# Nanobody variants against a DUF3303 domain-containing protein from Cyanobacteriota

Target sequence: MERVAVALWSFYREDPEQARRLDPLLAARLSRGWGSLRIECRDLAHRAMVCGVIDLLRPPLEALQLAREIRLVVAGEEPMVFPVSVPLSSSLLTYDESIGE

Starting nanobody, numbered sequentially and not by an antibody scheme: QVQLVESGGGLVQPGGSLRLSCVASGFTFSSDPVAWMGWFRQAPGKEREGLSRITLTGDGYTSYSDSVKGRFTISRDNAKNTVYLQMNSLKPEDTAVYYCARIDYLGGDGWGYEYWGQGTQVTVSS

Structure prediction before any mutation:
Amino acid sequence: MERVAVALWSFYREDPEQARRLDPLLAARLSRGWGSLRIECRDLAHRAMVCGVIDLLRPPLEALQLAREIRLVVAGEEPMVFPVSVPLSSSLLTYDESIGE
Amino acid sequence: QVQLVESGGGLVQPGGSLRLSCVASGFTFSSDPVAWMGWFRQAPGKEREGLSRITLTGDGYTSYSDSVKGRFTISRDNAKNTVYLQMNSLKPEDTAVYYCARIDYLGGDGWGYEYWGQGTQVTVSS
């Protein structure tokens, strides 16, 4: 069993309704590397189901510092990439070069 | 074209409450699952400060800066394409122009903050 999968379900141990919402991950292959949690989905419909519960992954990943981003992968498709958290620091100010034209 | 319009600012006494709204147009919250909405503020002579953010997926995953945690609550209504900031227990140091923004993840450590509202003034004064 992947250690990250154990951590995800353990995080919701006291909330079985939320834990059941993670069930789409049971059919996926999970791995970690280079600060990412990689979730290999069977097809686009499966990826859509995982996308629908992506927010449940953020608290455990952030609290346990297991990943900084989540990558949803389907063979032959461009991955969907979600950050685990969004920085709030003012030092990460707007650097929108298109506004500056 | 993406536009964000804040409202709900005003003058309030210390300990008071305000609710800010940010109406978005030019994109739909429900169709953009990787974007985030956030609230920021800027007091005169200070740098812009991030306060709170909410995801556009699911029920909304929220996060807060330490300066506002427990006092401010971000929420959204996807049907109205609107994000809110409920501000309670306001203090004089909360006086600032408040902005909402769309935050885009560009990969790696890259973040896009291209889309901002014009801001709404909040003044907390006795």

All structures here are computed models of the target with its binder, and all outcomes are predictions drawn from them, not measurements.

## Around the target's Val86 loop

Trial 1 makes R53E in the binder's CDR2, and the variant ranks worse than the starting design, which remains the incumbent. Arg53 donates a hydrogen bond to the backbone of target Val86 and lies against target Val86 and Leu88. The glutamate variant cannot be placed reliably on the target, so its contacts are unknown. A negative charge may be unwelcome beside these nonpolar residues and the nearby target Glu62.

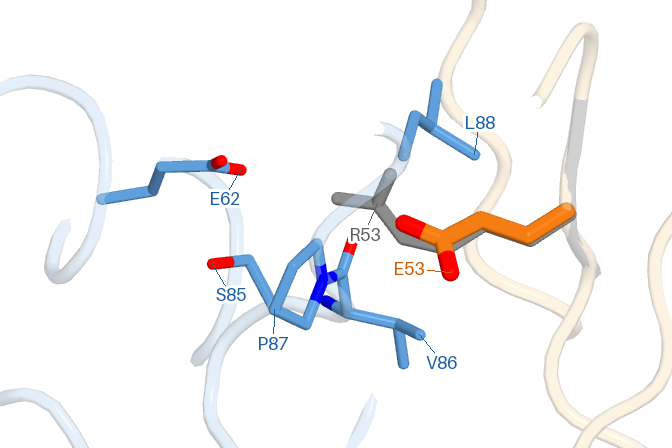
R53E laid onto the incumbent's pose, with the old side chain in gray, the new one in orange, and target Glu62 and Ser85 to Leu88 in blue. The close-ups each come from a single predicted structure, whose polar contacts are dashed; a bond that most other predictions lack is treated as absent in the text.

In trial 2, W36G in CDR1 decreases predicted affinity. Binder Trp36 spreads its indole across target Arg58 and the stretch from Pro83 to Val86, bridging a helix and the segment next to it. With glycine, the model finds no dependable binding arrangement. Removing the whole side chain probably leaves a gap where a broad, flat surface joins the two proteins.

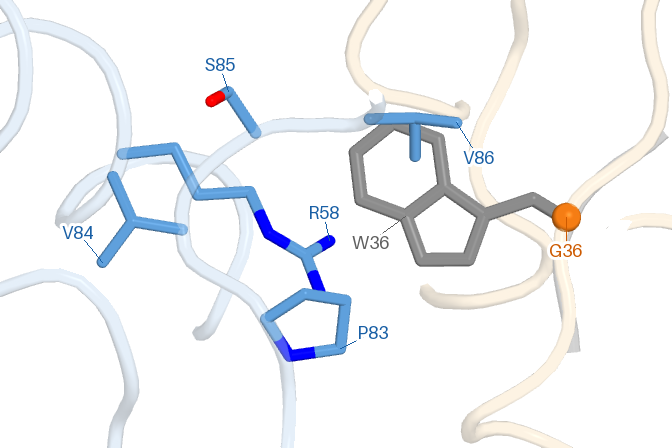
W36G beside target Arg58 and Pro83 to Val86.

Trial 3 tests Y113G in CDR3, which ranks far worse. Binder Tyr113 only grazes target Pro87, Leu92, Leu93, Thr94, Asp96 and Ile99, and the variant's position on the target is uncertain. Such light contacts do not explain so large a loss. The tyrosine may help hold CDR3 in shape, whereas glycine gives a backbone much more freedom.

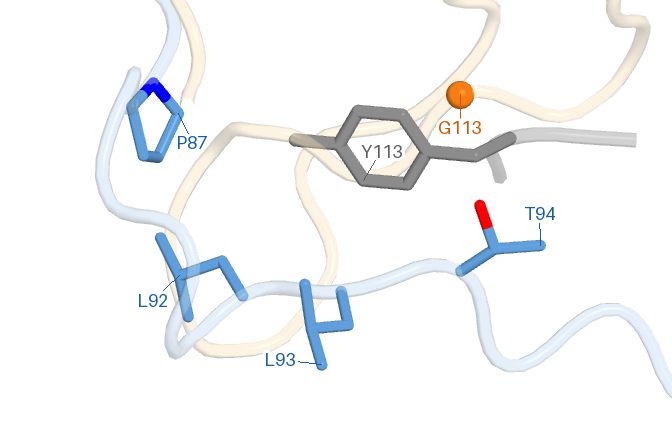
Y113G laid onto the incumbent's pose, with target Pro87, Leu92, Leu93 and Thr94.

With R53N in trial 4, predicted affinity increases, and this variant becomes the incumbent. Binder Asn53 still rests against target Val86, but it gives up arginine's backbone hydrogen bond and the contact with target Leu88. Binder Thr55 also loses contact with target Arg58.

These losses do not account for the gain, but they show that the arginine's hydrogen bond is dispensable. A compact, neutral residue may be easier to accommodate here than either arginine or glutamate, since shielding a charge from water is costly.

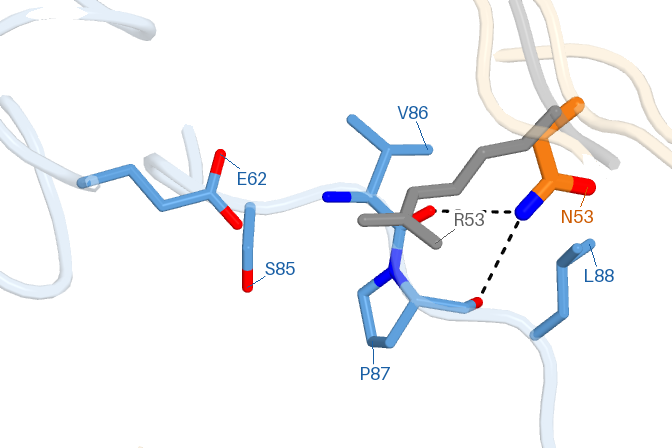
R53N with target Glu62, Val86, Pro87 and Leu88.

## The CDR3 flank and the CDR2 turn

Trial 5 introduces Y113R, and predicted affinity decreases sharply. In the incumbent, binder Tyr113 lightly brushes target Leu92, Leu93, Tyr95 and Asp96. Arginine could in principle pair with that aspartate, but the variant yields no trustworthy complex in which to look for a salt bridge. Together with Y113G, this suggests that the ring provides something that a long, flexible, charged side chain cannot.

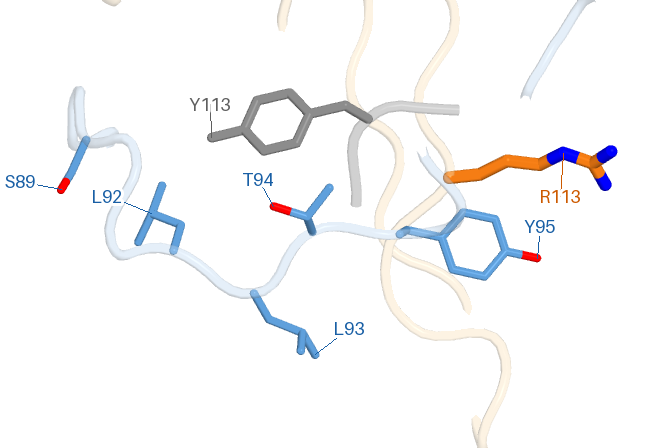
Y113R laid onto the incumbent's pose, near target Ser89 and Leu92 to Tyr95.

The pair G58E+Y113L in trial 6 ranks far worse. Binder Gly58 in CDR2 sits at the edge of contact with target Asp55, while Tyr113 skims the patch around target Leu93. Neither replacement can be located with confidence. Glutamate might repel Asp55 or strain a turn suited to glycine, and leucine might be a poor substitute for the ring. The pair does not reveal how much each mutation costs.

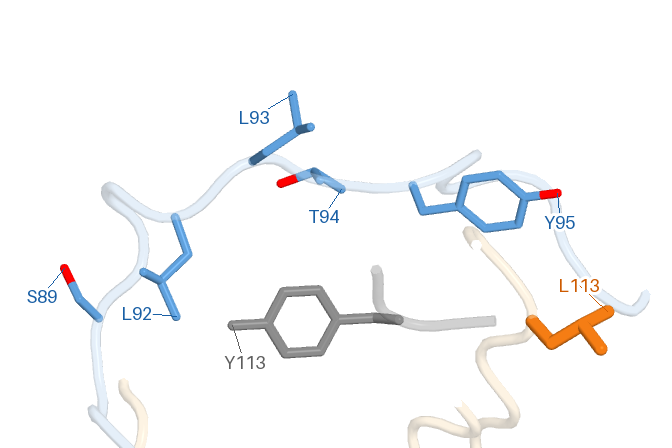
Y113L laid onto the incumbent's pose, with target Leu92, Leu93, Thr94 and Tyr95.

Trial 7, T57R+G108I, brings a large decrease in predicted affinity. Both original binder residues make only glancing contact, Thr57 with target Ile54 and Asp55, and Gly108 in CDR3 with target Glu69. The variant has no well-defined placement. Each mutation adds considerable bulk, so crowding or a distorted loop is plausible, though neither is tested alone. Light contact does not necessarily mean that a position has room to spare.

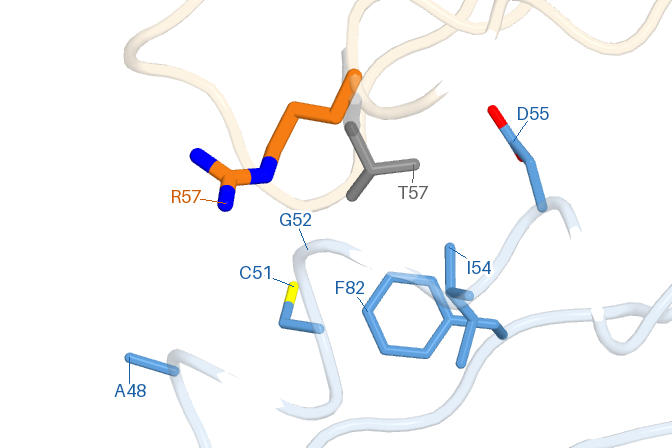
T57R among target Cys51, Ile54, Asp55 and Phe82.

## CDR2 against the Asp55 helix

Y61H, in trial 8, ranks worse than the incumbent. Binder Tyr61 lies along target Asp55, Arg58 and Pro59, with a backbone hydrogen bond to Asp55 and a side-chain hydrogen bond to target Glu62. Histidine keeps the backbone bond and the packing against Asp55 and Arg58, but reaches neither Pro59 nor Glu62. Elsewhere, binder Pro33 loses contact with target Cys51. The smaller, more polar ring probably covers this face of the helix less well.

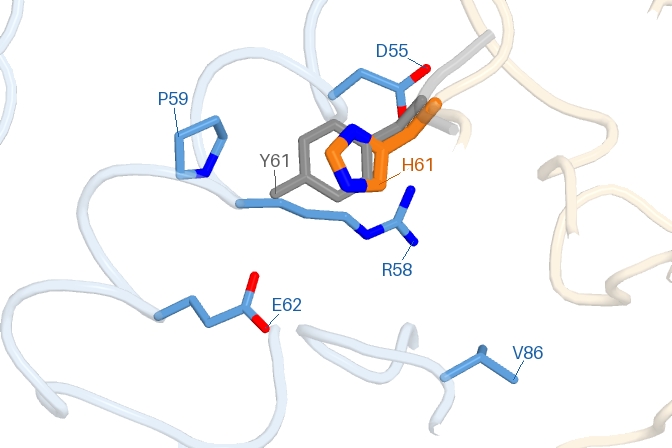
Y61H with target Asp55, Arg58, Pro59 and Glu62.

In trial 9, T55M decreases predicted affinity by a wide margin. The hydroxyl of binder Thr55 hydrogen-bonds to target Asp55, and methionine has no equivalent donor. The modelled complex is too uncertain to give new contacts. A likely reading is that a long, nonpolar side chain both crowds the site and deprives the target's carboxylate of a partner.

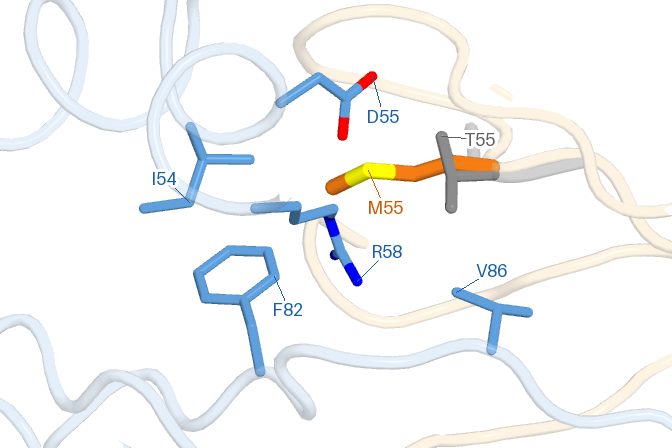
T55M laid onto the incumbent's pose, with target Ile54, Asp55, Arg58 and Phe82.

## CDR1 and CDR3 along the Phe82 strand and adjoining loop

Trial 10 combines D32E+V34M in CDR1 and ranks far better, so both mutations join R53N in the incumbent. Binder position 32 makes no persistent contact with the target as either aspartate or glutamate. Binder Val34 touches target Phe82, whereas Met34 reaches target Met80 as well.

Methionine is long, flexible and nonpolar, which suits the surface these neighboring strand side chains present. The wider packing is the more visible explanation for the gain. No variant separates the mutations, however, so an indirect contribution from Glu32 remains possible.

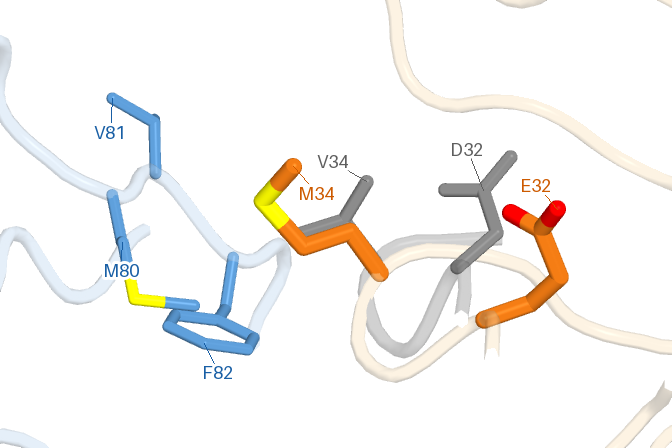
D32E+V34M with target Met80, Val81 and Phe82.

The neighboring mutation P33D, in trial 11, ranks far worse. Binder Pro33 sits against target Cys51, but aspartate makes only faint contact with target Phe82, and the binder shifts. Binder Trp36 leaves target Arg58 and Ser85 and picks up Pro87, binder Thr55 trades packing against target Asp55 for Arg58, and binder Met34 gains target Val81. The new contacts evidently do not compensate. Proline probably offers both a small nonpolar surface and a backbone restraint that positions CDR1, and aspartate supplies neither.

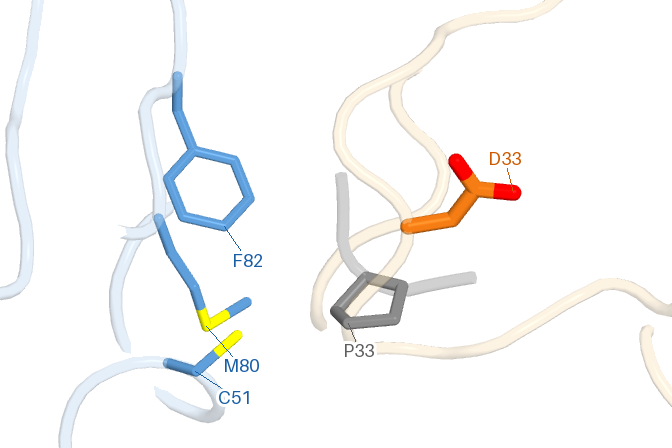
P33D near target Cys51, Met80 and Phe82.

Predicted affinity decreases with W36F+W111T in trial 12. Binder Phe36 retains target Pro83 and Val86 but lacks tryptophan's reach to Arg58 and Ser85. In CDR3, Trp111 covers target Pro83, Val86 and Pro87, while threonine merely brushes target Leu92. Binder Asn53 gains a hydrogen bond to the backbone of target Val86, which is not enough to offset the changes. Both mutations shrink the surface laid over this proline-rich stretch, and either or both may cause the loss.

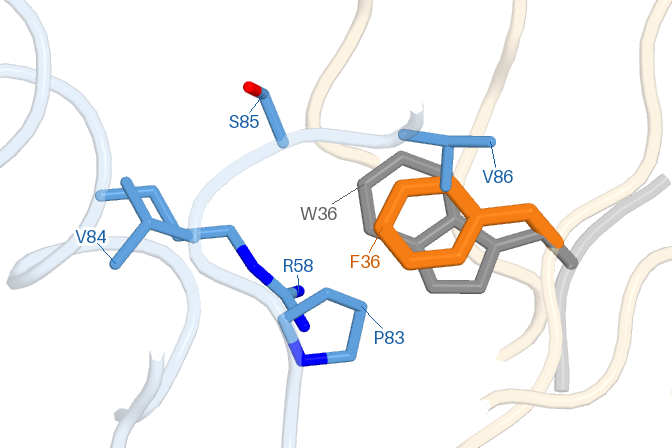
W36F beside target Arg58 and Pro83 to Val86.

Trial 13 makes Y113N, and the variant ranks worse. In this incumbent, binder Tyr113 has marginal contact with target Val86 and Pro87, and asparagine has no lasting contact at all. The binder settles differently, gaining a backbone hydrogen bond between its Gly108 and target Glu69. It loses the packing of its Thr55 against target Asp55 and of its Ile103 against target Val86. These distant effects fit the idea that Tyr113 supports the overall binding geometry.

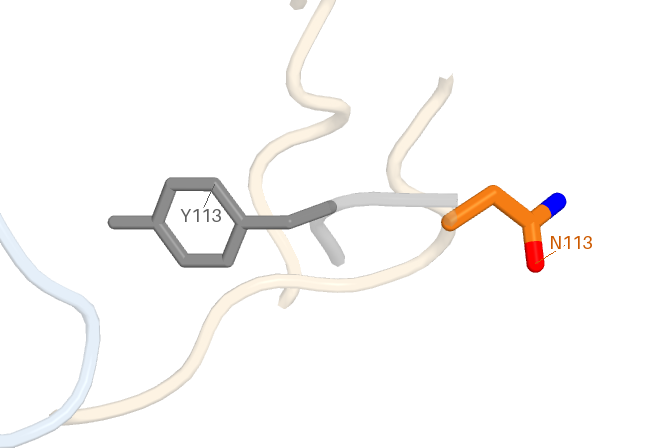
Y113N with the old binder laid onto the new pose, and no target residue close enough to be drawn.

## CDR2 between target Cys51 and Glu62

In trial 14, T57L+Y61I greatly decreases predicted affinity. Binder Thr57 is just within reach of target Asp55, and leucine instead leans on target Cys51. Binder Ile61 still touches Asp55, but loses tyrosine's hydrogen bonds and its coverage of target Arg58 and Pro59.

The binder also moves. Its Pro33 and Met34 gain target Met80 and Val81, respectively, and its Gly108 forms a backbone hydrogen bond to target Glu69. Meanwhile its Trp36, Thr55 and Ile103 lose their respective packing against target Ser85, Asp55 and Val86. A branched aliphatic residue may be unable to lie along the helix as a ring does, although Leu57 could also drive the rearrangement.

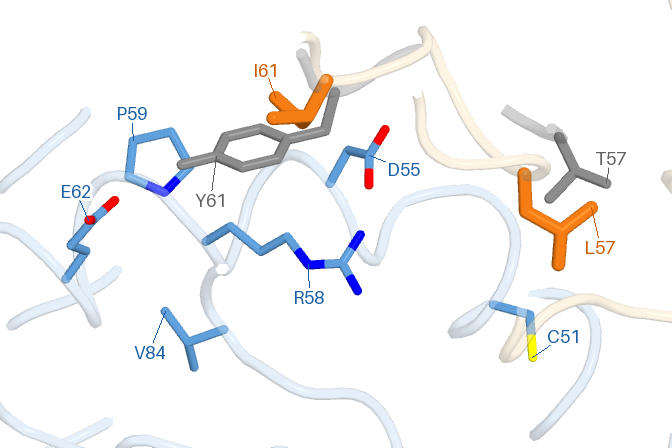
T57L+Y61I with target Cys51, Asp55, Arg58, Pro59 and Glu62.

Y61F in trial 15 leaves predicted affinity about unchanged, and the incumbent keeps its tyrosine. Binder Phe61 preserves the backbone hydrogen bond to target Asp55 and the packing along Asp55, Arg58 and Pro59. Only the hydroxyl's bond to target Glu62 disappears, so that bond appears to add little. By comparison, the loss with histidine more likely reflects poorer ring packing than the missing bond to Glu62.

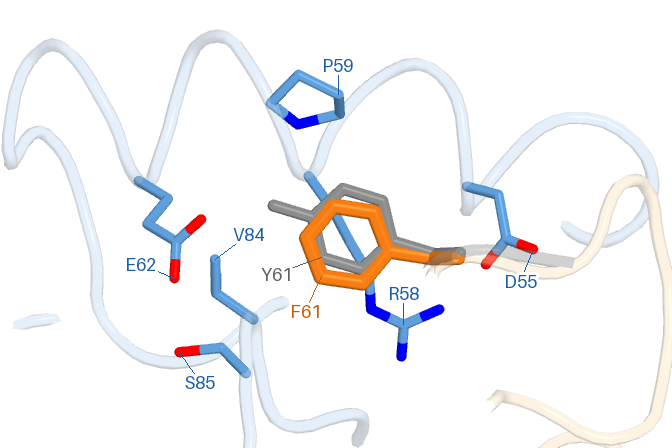
Y61F alongside target Asp55, Arg58, Pro59 and Glu62.

Trial 16 tests N53Y+Y61R, which ranks far worse. Binder Tyr53 keeps asparagine's contact with target Val86 and adds Leu88. Binder Arg61 forms a salt bridge with target Glu62 and keeps the Arg58 contact and the backbone bond to Asp55, but no longer packs against Asp55 or Pro59.

Elsewhere, binder Thr57 gains contact with target Ile54 and a hydrogen bond to Asp55, and binder Gly108 gains a backbone bond to target Glu69. Against this, binder Asp59 loses its salt bridge to target Arg21, and target Asp55 loses packing from binder Thr55 and a backbone bond from binder Gly60. The lost ring packing and disturbed CDR2 contacts may outweigh the additions, but the result cannot be assigned to either mutation alone.

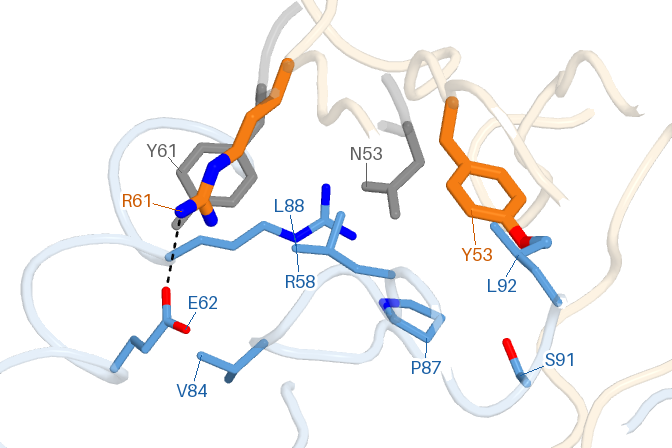
N53Y+Y61R with target Arg58, Glu62, Pro87 and Leu88.

With T55S in trial 17, the variant ranks better and becomes the incumbent. Binder Thr55 presses against target Asp55 and hydrogen-bonds to it, whereas serine hydrogen-bonds to both Asp55 and target Arg58. Binder Thr57 also gains a hydrogen bond to Asp55, while binder Met34 and Trp36 add target Val81 and Val84, respectively. In exchange, binder Asp59 loses its salt bridge to target Arg21, and binder Tyr61 loses its packing and backbone bond with Asp55.

Dropping threonine's methyl group while keeping the hydroxyl may let CDR2 fit the helix more comfortably. A preference for a small, polar residue also agrees with the result for methionine.

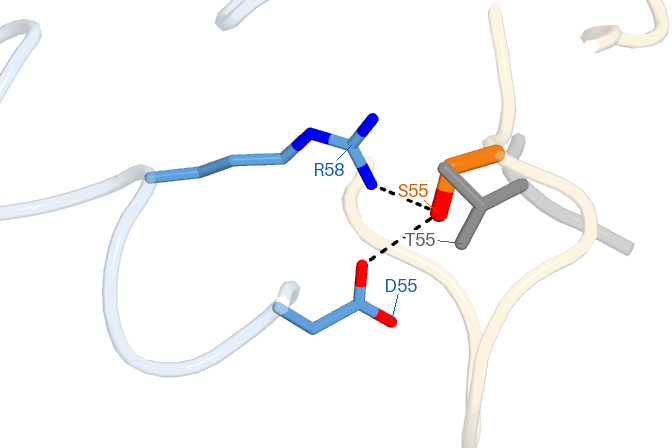
T55S with target Asp55 and Arg58.

## The whole interface

The best design overall carries D32E+V34M+R53N+T55S. It ranks far better than the start, and its interface is predicted with confidence.

Final sequence: QVQLVESGGGLVQPGGSLRLSCVASGFTFSSEPMAWMGWFRQAPGKEREGLSNISLTGDGYTSYSDSVKGRFTISRDNAKNTVYLQMNSLKPEDTAVYYCARIDYLGGDGWGYEYWGQGTQVTVSS

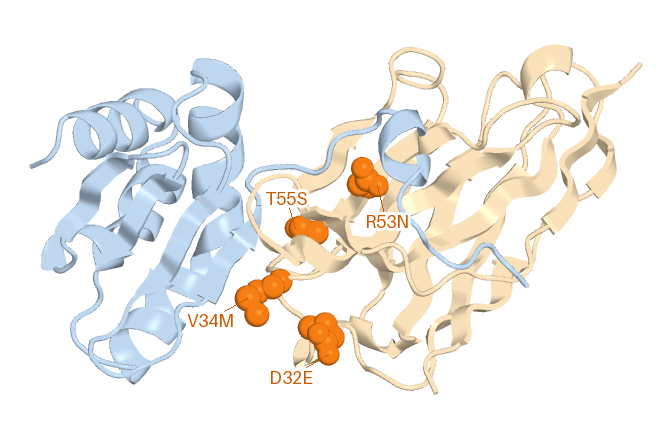
The final complex, with the target in pale blue, the binder in pale orange, and side chains that differ from the start as orange spheres.

## What the target wants from a binder

Along the target's strand and loop from Met80 to Pro87, the predictions favor broad nonpolar and aromatic coverage. Binder Met34, introduced together with Glu32, covers target Met80 to Phe82. Binder Trp36 spans target Arg58 and Pro83 to Val86, and Trp111 covers target Pro83, Val86 and Pro87. Binder Ile103 and Tyr105 complete this surface, with Tyr105 also hydrogen-bonding to target Glu69, though neither is varied. Beside target Val86, compact, neutral asparagine is the best residue tried at binder position 53.

At the target's Asp55 helix, the predictions favor small hydroxyl-bearing residues and an aromatic ring. Binder Ser55 and Thr57 hydrogen-bond to target Asp55 and Arg58, supported by a backbone bond from binder Gly60 to Asp55. At binder position 61, tyrosine and phenylalanine serve about equally well over target Arg58 and Pro59.

The predictions also favor keeping binder Pro33 and Tyr113, whose value appears to exceed their modest contacts. They argue against shrinking the interface tryptophans, placing an acidic residue at binder position 33 or 53, or putting a long, nonpolar one at 55. Bulkier residues at binder positions 57, 58 and 108, and nonaromatic ones at 61, also call for caution, although that evidence comes only from paired mutations.